# Nanobody variants against a bacterial DUF7668 domain-containing protein

Target sequence: MIESTVRHIYSLLQSQHYEAVEKLTNGIRLSADEIEEAITDYGCRLVPYPDSVELDIVEVTGSTPKEWSVVAPVFTVEEGLSDLSIELSLVDNGQEIYRSELDNIRVR

Starting nanobody sequence, numbered sequentially along the chain: QLQLVESGGGLVQAGGSMRLSCAASGTIIKYAIGWHRQAPGKQRELVAKIGKKFTRYDDSVKGRFTISRDNTKNTVYLQMNSLKVEDTAVYYCAARAITNIDLEYWGQGTQVTVSS

The two are predicted to dock like this:
Amino acid sequence: MIESTVRHIYSLLQSQHYEAVEKLTNGIRLSADEIEEAITDYGCRLVPYPDSVELDIVEVTGSTPKEWSVVAPVFTVEEGLSDLSIELSLVDNGQEIYRSELDNIRVR
Amino acid sequence: QLQLVESGGGLVQAGGSMRLSCAASGTIIKYAIGWHRQAPGKQRELVAKIGKKFTRYDDSVKGRFTISRDNTKNTVYLQMNSLKVEDTAVYYCAARAITNIDLEYWGQGTQVTVSS
Repeated sequence: MIESTVRHIYSLLQSQHYEAVEKLTNGIRLSADEIEEAITDYGCRLVPYPDSVELDIVEVTGSTPKEWSVVAPVFTVEEGLSDLSIELSLVDNGQEIYRSELDNIRVR
Repeated sequence: QLQLVESGGGLVQAGGSMRLSCAASGTIIKYAIGWHRQAPGKQRELVAKIGKKFTRYDDSVKGRFTISRDNTKNTVYLQMNSLKVEDTAVYYCAARAITNIDLEYWGQGTQVTVSS
């Protein structure tokens, strides 16, 4: 499930479990150290997602199994909805938490 | 646009030492900087990387190579000790923005040759 996967990854980031994020996303583009540096360099404290979160989801044309590119917002104590985004590639694996790759953490 | 210029390469005997420098045209504070190398006929590989608070080394160079940065001089160094013939390669410096890894810049490379 796309939203379940995004909420799981976000909760790990919010609770500062960067090694768990690396493990879940297979460390392909960002290691735990790089994830931590991107979050801490931004300089704001992440808060839990609200009950309703708008995700930018694009299905990869012709992918088998189905694959999506997702841009997820970050919420912080200082800003509410922040300028920071999490970019993910998700692949349907028939489970609640999809196979994931963390592609970027960046300011829009 | 960030420009990177490597220097310090050359010929060295096995067991010797060499220090590479990567000078940037602007501030490097918001970048993670890596040294990569490419031997003839081989793929380019990461050798060492340095962020604000971390360093990372390929297993083949751990204990022999040390990466460091001087943010006031916008320069990153690779100290290479106990050099081996298999360390022979073109060494490239690359900078990748900490908060956007799609922003990436590469130097032209410097040749390191280790003779037996």

All structures and binding outcomes here were computed, and none was measured by experiment.

## Arg96Tyr

Arg96Tyr, in the binder's CDR3, left the predicted hold on the target looser than that of the parent sequence, meaning the best design so far. Arg96 had only grazed target Arg29, yet the tyrosine variant could not be placed with confidence. So marginal a contact did not explain the loss, and Arg96 was kept.

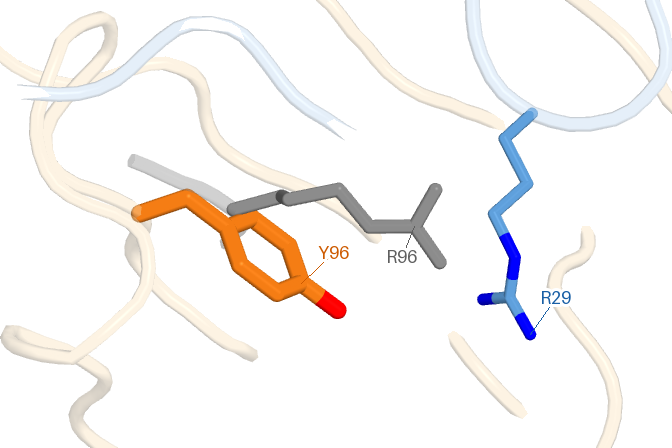
Arg96Tyr is shown with target Arg29, with the old side chain in gray, the new one in orange and the target in blue. In every panel, a dashed line is a polar contact in that particular model; the text follows the consensus of the predictions, so the two can differ.

## Asp102Arg

Once Asp102Arg was introduced into CDR3, the nanobody became a weaker binder in the prediction. Asp102 had formed a salt bridge with target Arg29 while lying near the like charge of target Glu87. The variant gave no reliable pose and was dropped. Attraction to Arg29 probably mattered more than relief from repulsion by Glu87.

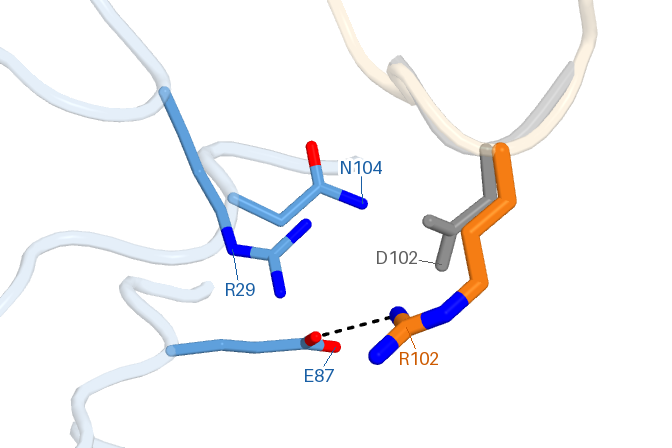
Asp102Arg is shown with target Arg29, Glu87 and Asn104.

## Ile98Leu

Ile98Leu, also in CDR3, seemed to hurt predicted binding. Ile98 had rested against Glu37 and Ala38 on a target helix, whereas the placement of leucine was uncertain. Because the two side chains are isomers, the loss suggested that shape mattered here as well as hydrophobicity. Isoleucine stayed.

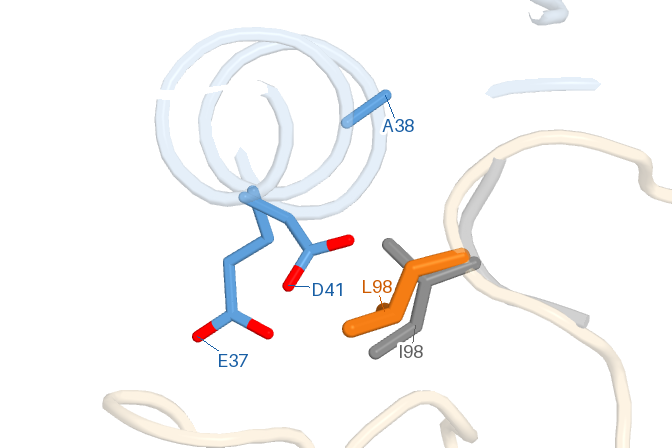
Ile98Leu is shown with target Glu37, Ala38 and Asp41.

## Phe54Thr

With the parent sequence as the baseline, Phe54Thr in CDR2 lowered predicted affinity. The phenyl ring had lain across target Asp33, Glu34 and Glu37, and no dependable complex emerged without it. Even acidic residues offer methylene groups for packing, and threonine was probably too small to cover them. The mutation was discarded.

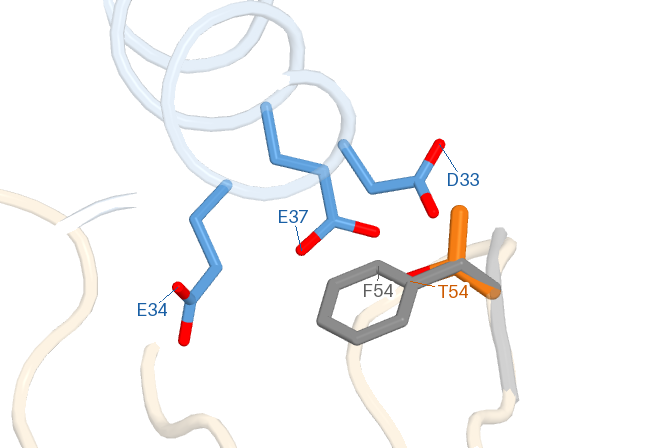
Phe54Thr is overlaid on the parent pose, with target Asp33, Glu34 and Glu37.

## Ile98Val

Put simply, Ile98Val was predicted to make the binder stick less tightly. Valine keeps the branching of isoleucine but is one carbon shorter, and the packing against target Glu37 and Ala38 gave way to an uncertain pose. Taken with the leucine variant, this suggested that both the reach and the branching of isoleucine were useful, and it was retained.

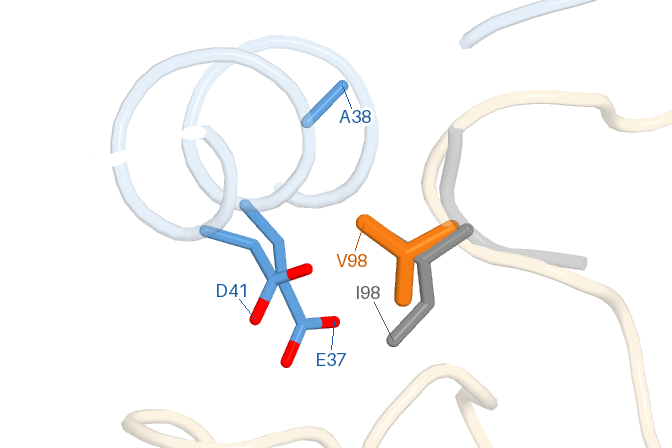
Ile98Val is shown with target Glu37, Ala38 and Asp41.

## Lys52Ala

Lys52Ala, in CDR2, loosened the modelled grip on the target and was not kept. Lys52 had made a salt bridge with target Asp41, along with packing and a backbone hydrogen bond to target Glu37. The variant could not be positioned reliably, plausibly because alanine lacks both the charge and the long aliphatic stem.

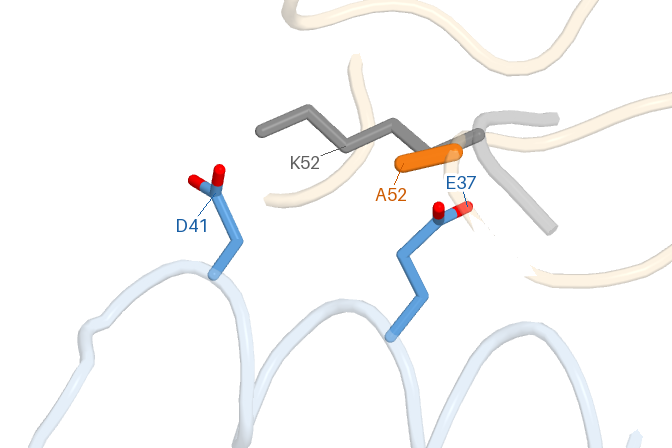
Lys52Ala is shown with target Glu37 and Asp41.

## Lys52Ser

With Lys52Ser in place, the nanobody became a weaker predicted binder, and its position on the target was again unclear. Serine can form hydrogen bonds, but it is short and neutral. Polarity alone apparently could not replace the salt bridge to target Asp41 and the packing on target Glu37, so lysine remained.

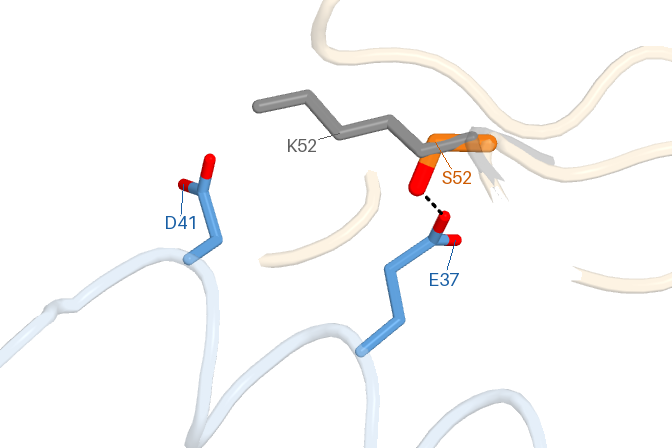
Lys52Ser is shown with target Glu37 and Asp41.

## Gly51His

Gly51His, in CDR2, appeared to harm computed binding and was set aside. Gly51 had made only glancing contact with target Glu37, and the histidine variant had no well-defined pose. A bulky ring may have crowded the loop or disturbed a backbone conformation that glycine adopts easily.

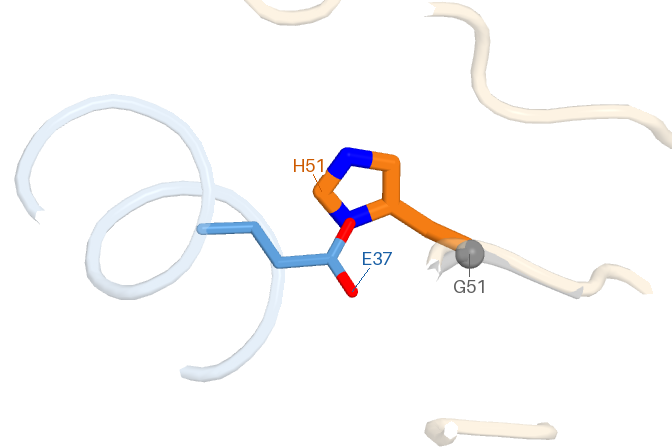
Gly51His is overlaid on the parent pose, with target Glu37.

## Gly51Ala

Relative to the parent sequence, Gly51Ala reduced predicted affinity. Even one added methyl group left the complex uncertain. The faint contact with target Glu37 explained little, but both variants at this position were consistent with a need for glycine's small size or backbone freedom. Gly51 was kept.

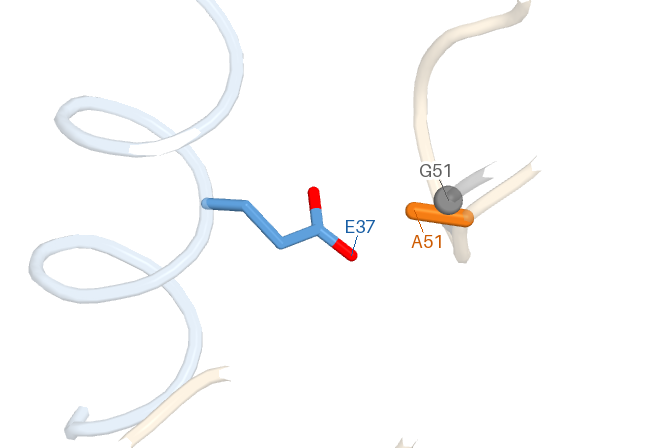
Gly51Ala is shown with target Glu37.

## Thr99Ala

In short, Thr99Ala in CDR3 made the modelled binder adhere less tightly. Thr99 had packed against target Ala38 and Asp41, while the alanine variant yielded no trustworthy arrangement. Trimming the side chain probably removed useful contact with the helix, and the mutation was rejected.

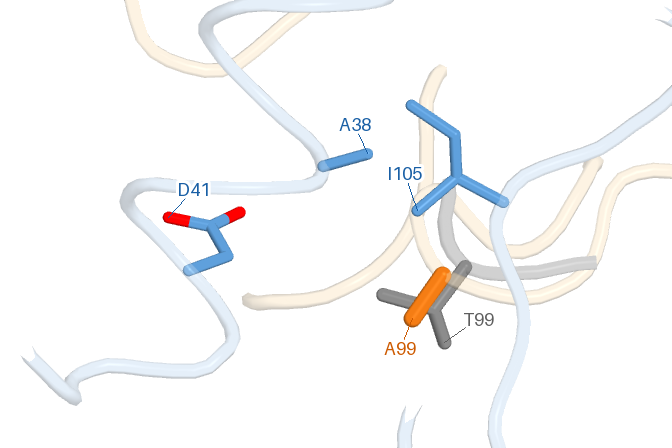
Thr99Ala is shown with target Ala38, Asp41 and Ile105.

## Lys49Asp

Lys49Asp, in CDR2, left the predicted hold looser than in the parent sequence. Lys49 had formed a salt bridge with target Glu34, and the variant could not be confidently placed. Reversing the charge presumably turned attraction into repulsion beside an acidic helix. The starting design therefore remained the parent sequence.

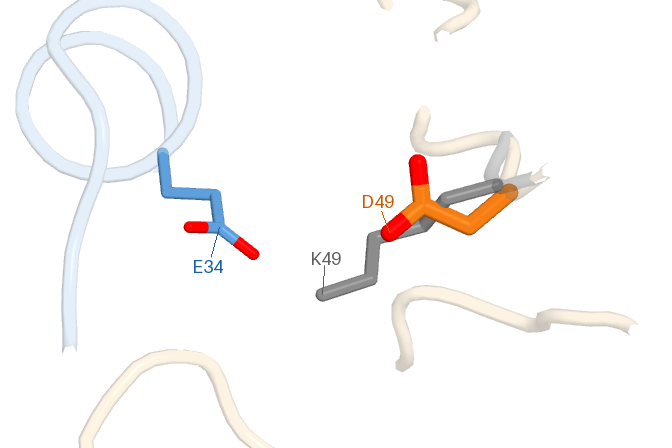
Lys49Asp is overlaid on the parent pose, with target Glu34.

## Ile29Asp

Once Ile29Asp was introduced into CDR1, the nanobody became a tighter binder in the prediction. Neither isoleucine nor aspartate made a persistent contact with the target, so the contacts did not account for the gain, although an indirect effect on the loop was possible. Ile29Asp was carried forward into the parent sequence.

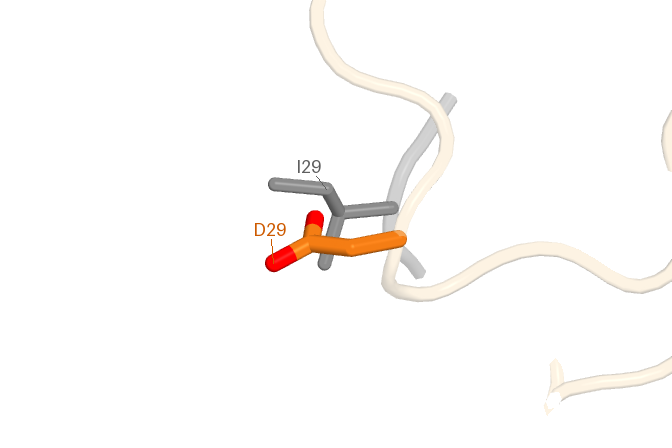
Ile29Asp is shown with no target residue close enough to be drawn.

## Phe54Arg

Phe54Arg seemed to hurt predicted binding severely and was discarded. In the current parent sequence, Phe54 packed against target Asp33 and Glu37, but with arginine no credible pose was obtained. Although a positive charge might look suited to these acidic neighbours, the site apparently preferred a flat, nonpolar ring.

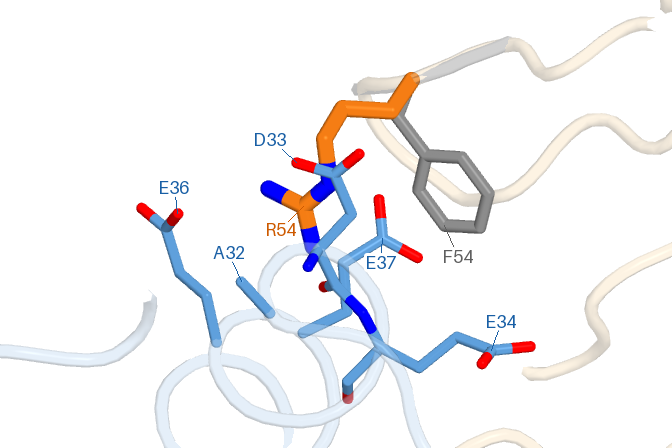
Phe54Arg is overlaid on the parent pose, with target Ala32, Asp33, Glu34, Glu36 and Glu37.

## Thr99Leu

Against the parent sequence, Thr99Leu raised predicted affinity greatly. Leucine kept threonine's contacts with target Ala38 and Asp41 and also reached target Tyr42 on the helix and Ile105 on a strand. Binder Ile98 gained packing against target Asp41 as well. Together with the alanine result, this suggested that a larger hydrophobic side chain better filled the space between helix and strand. Thr99Leu joined Ile29Asp in the parent sequence.

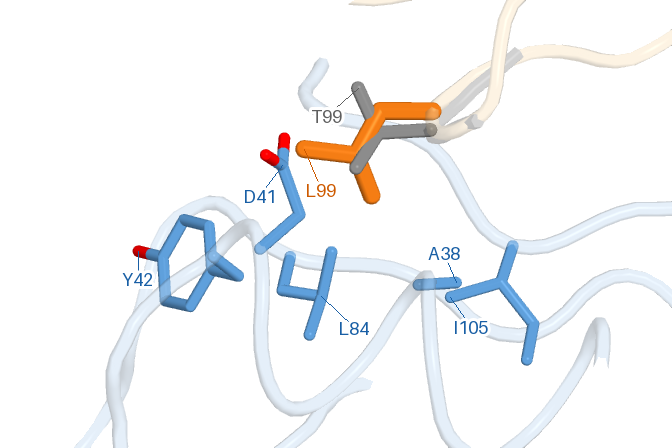
Thr99Leu is shown with target Ala38, Asp41, Tyr42, Leu84 and Ile105.

## Asn100Val

Put plainly, Asn100Val in CDR3 was predicted to make the binder stick far less tightly. Asn100 had hydrogen-bonded to target Asn104 and packed against target Arg106, whereas the variant's binding mode was unresolved. Valine has no polar side-chain group and probably suited this polar stretch of strand poorly. Asparagine was retained.

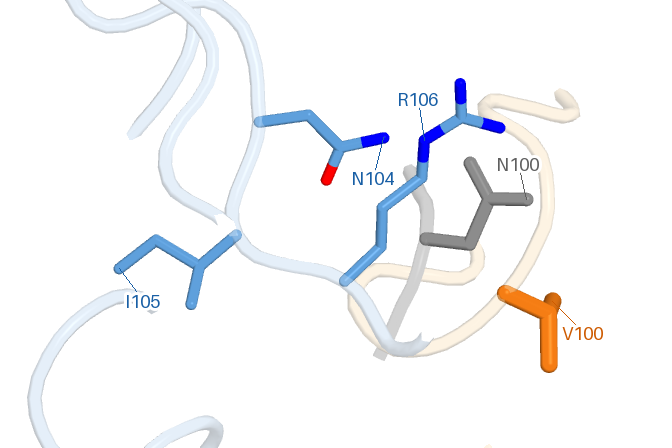
Asn100Val is shown with target Asn104, Ile105 and Arg106.

## Ala32Phe

Ala32Phe, in the binder's CDR1, left the computed hold on the target much tighter. Alanine had made no lasting contact, but phenylalanine packed against target Glu34 and Glu37. Binder Leu99 also gained packing and a backbone-to-backbone hydrogen bond with target Val107, while binder Ile98 lost its packing on Glu37. The ring appeared to fill unused space and may have helped CDR3 settle against the strand. The mutation was carried forward.

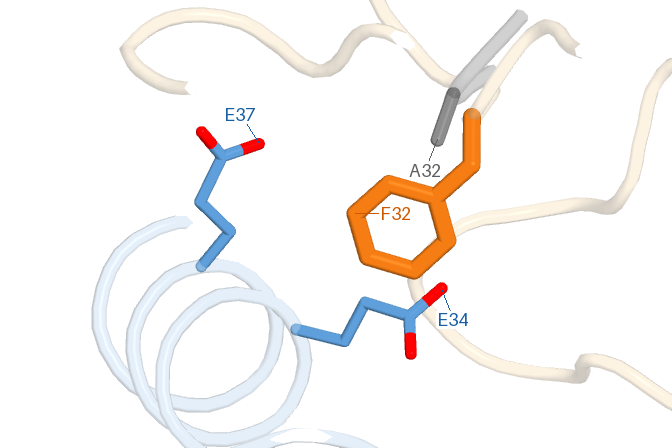
Ala32Phe is shown with target Glu34 and Glu37.

## Phe32Ile

After Phe32Ile was introduced, the nanobody became a weaker predicted binder. Isoleucine still packed on target Glu34 but no longer on Glu37, a contact that binder Ile98 regained. Binder Phe54 lost its packing on Glu34, and binder Leu99 lost both interactions with target Val107. Much of the previous rearrangement was thus undone, suggesting that it depended on the larger ring. Phe32 stayed.

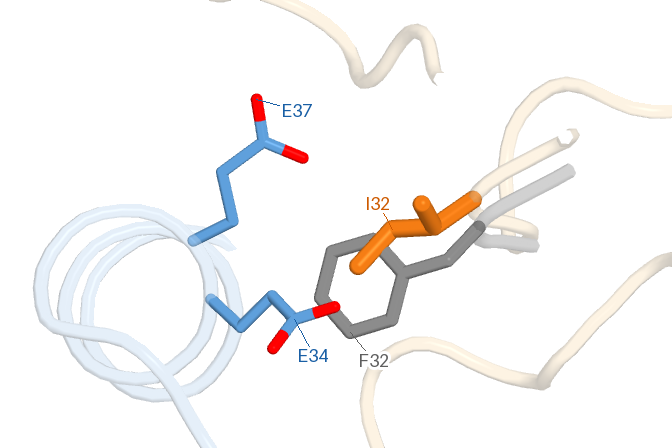
Phe32Ile is shown with target Glu34 and Glu37.

## Lys52Arg

Lys52Arg seemed to make little difference to predicted binding. Arginine preserved the backbone hydrogen bond and packing with target Glu37 and the salt bridge with target Asp41, and it added packing on Asp41. In light of the alanine and serine variants, either long, positive side chain appeared sufficient. With no clear gain, the parent sequence kept lysine.

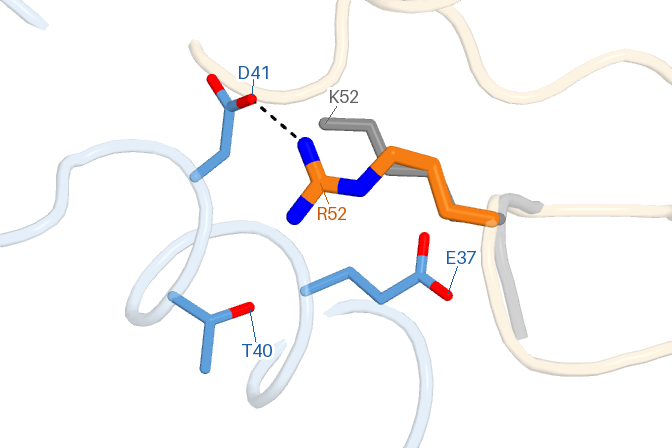
Lys52Arg is shown with target Glu37, Thr40 and Asp41.

## Phe54Tyr

Compared with the parent sequence, Phe54Tyr lowered predicted affinity and was not adopted. Tyrosine retained the packing on target Asp33, Glu34 and Glu37 and added a hydrogen bond to Glu34, but binder Lys52 lost its packing on Glu37. The new bond may not have repaid that loss and the cost of removing water from the hydroxyl group.

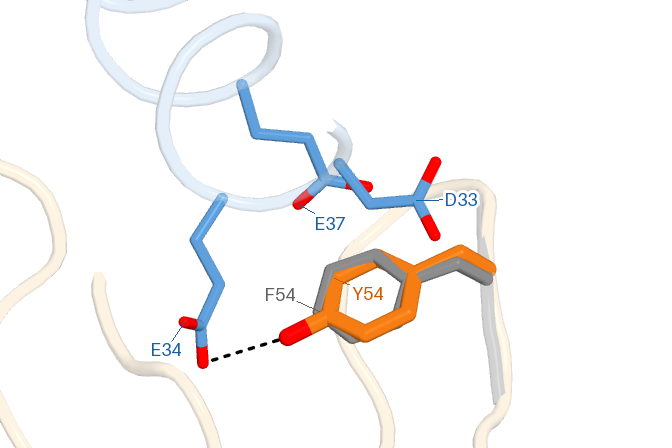
Phe54Tyr is shown with target Asp33, Glu34 and Glu37.

## Ile29Asp, Ala32Phe and Thr99Leu together

The best design of the series carried Ile29Asp, Ala32Phe and Thr99Leu. It was predicted to bind far better than the starting nanobody, and its interface was modelled with confidence.

Final sequence: QLQLVESGGGLVQAGGSMRLSCAASGTIDKYFIGWHRQAPGKQRELVAKIGKKFTRYDDSVKGRFTISRDNTKNTVYLQMNSLKVEDTAVYYCAARAILNIDLEYWGQGTQVTVSS

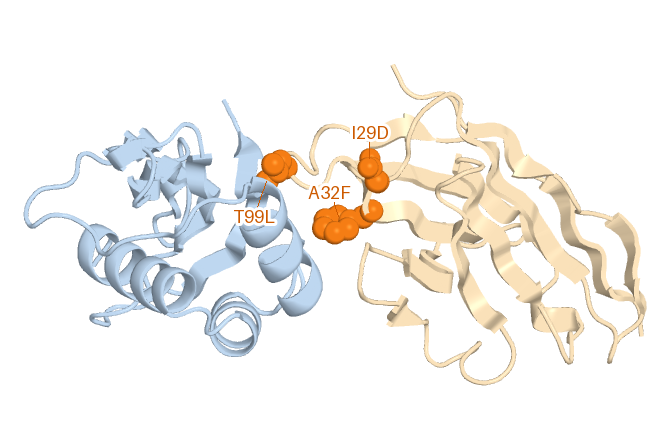
The whole final complex is shown with the target in pale blue, the binder in pale orange and the side chains that differ from the start as orange spheres.

## What the predictions favored against this target

Along the target's acidic helix, the predictions favored a combination of positive charge and nonpolar packing. Binder Lys49 paired with target Glu34, and binder Lys30 and Lys52 paired with target Asp41, with arginine serving about equally well at position 52. Phenylalanine was the preferred residue among those tried at binder positions 32 and 54, where both rings covered target Glu34 and Glu37. Isoleucine was preferred at position 98.

Between helix and strand, the predictions favored leucine at binder position 99, which in the final complex touched target Ala38, Asp41, Tyr42 and Val107. Further along CDR3 they favored polar partners, with Asn100 bonding to target Asn104 and Asp102 pairing with target Arg29. Binder Ile101 packed on target Arg29 and Leu30, although, like Lys30, it was never varied. Aspartate at binder position 29 helped without any steady contact.

The changes to avoid, according to the predictions, were charge reversal at binder positions 49 and 102, smaller side chains at 52 and 99, valine at 100, tyrosine at 96, and added bulk at Gly51. Even conservative replacements of Ile98 and Phe54 were disfavored, and at position 54 neither a complementary charge nor an extra hydrogen bond matched the plain phenyl ring.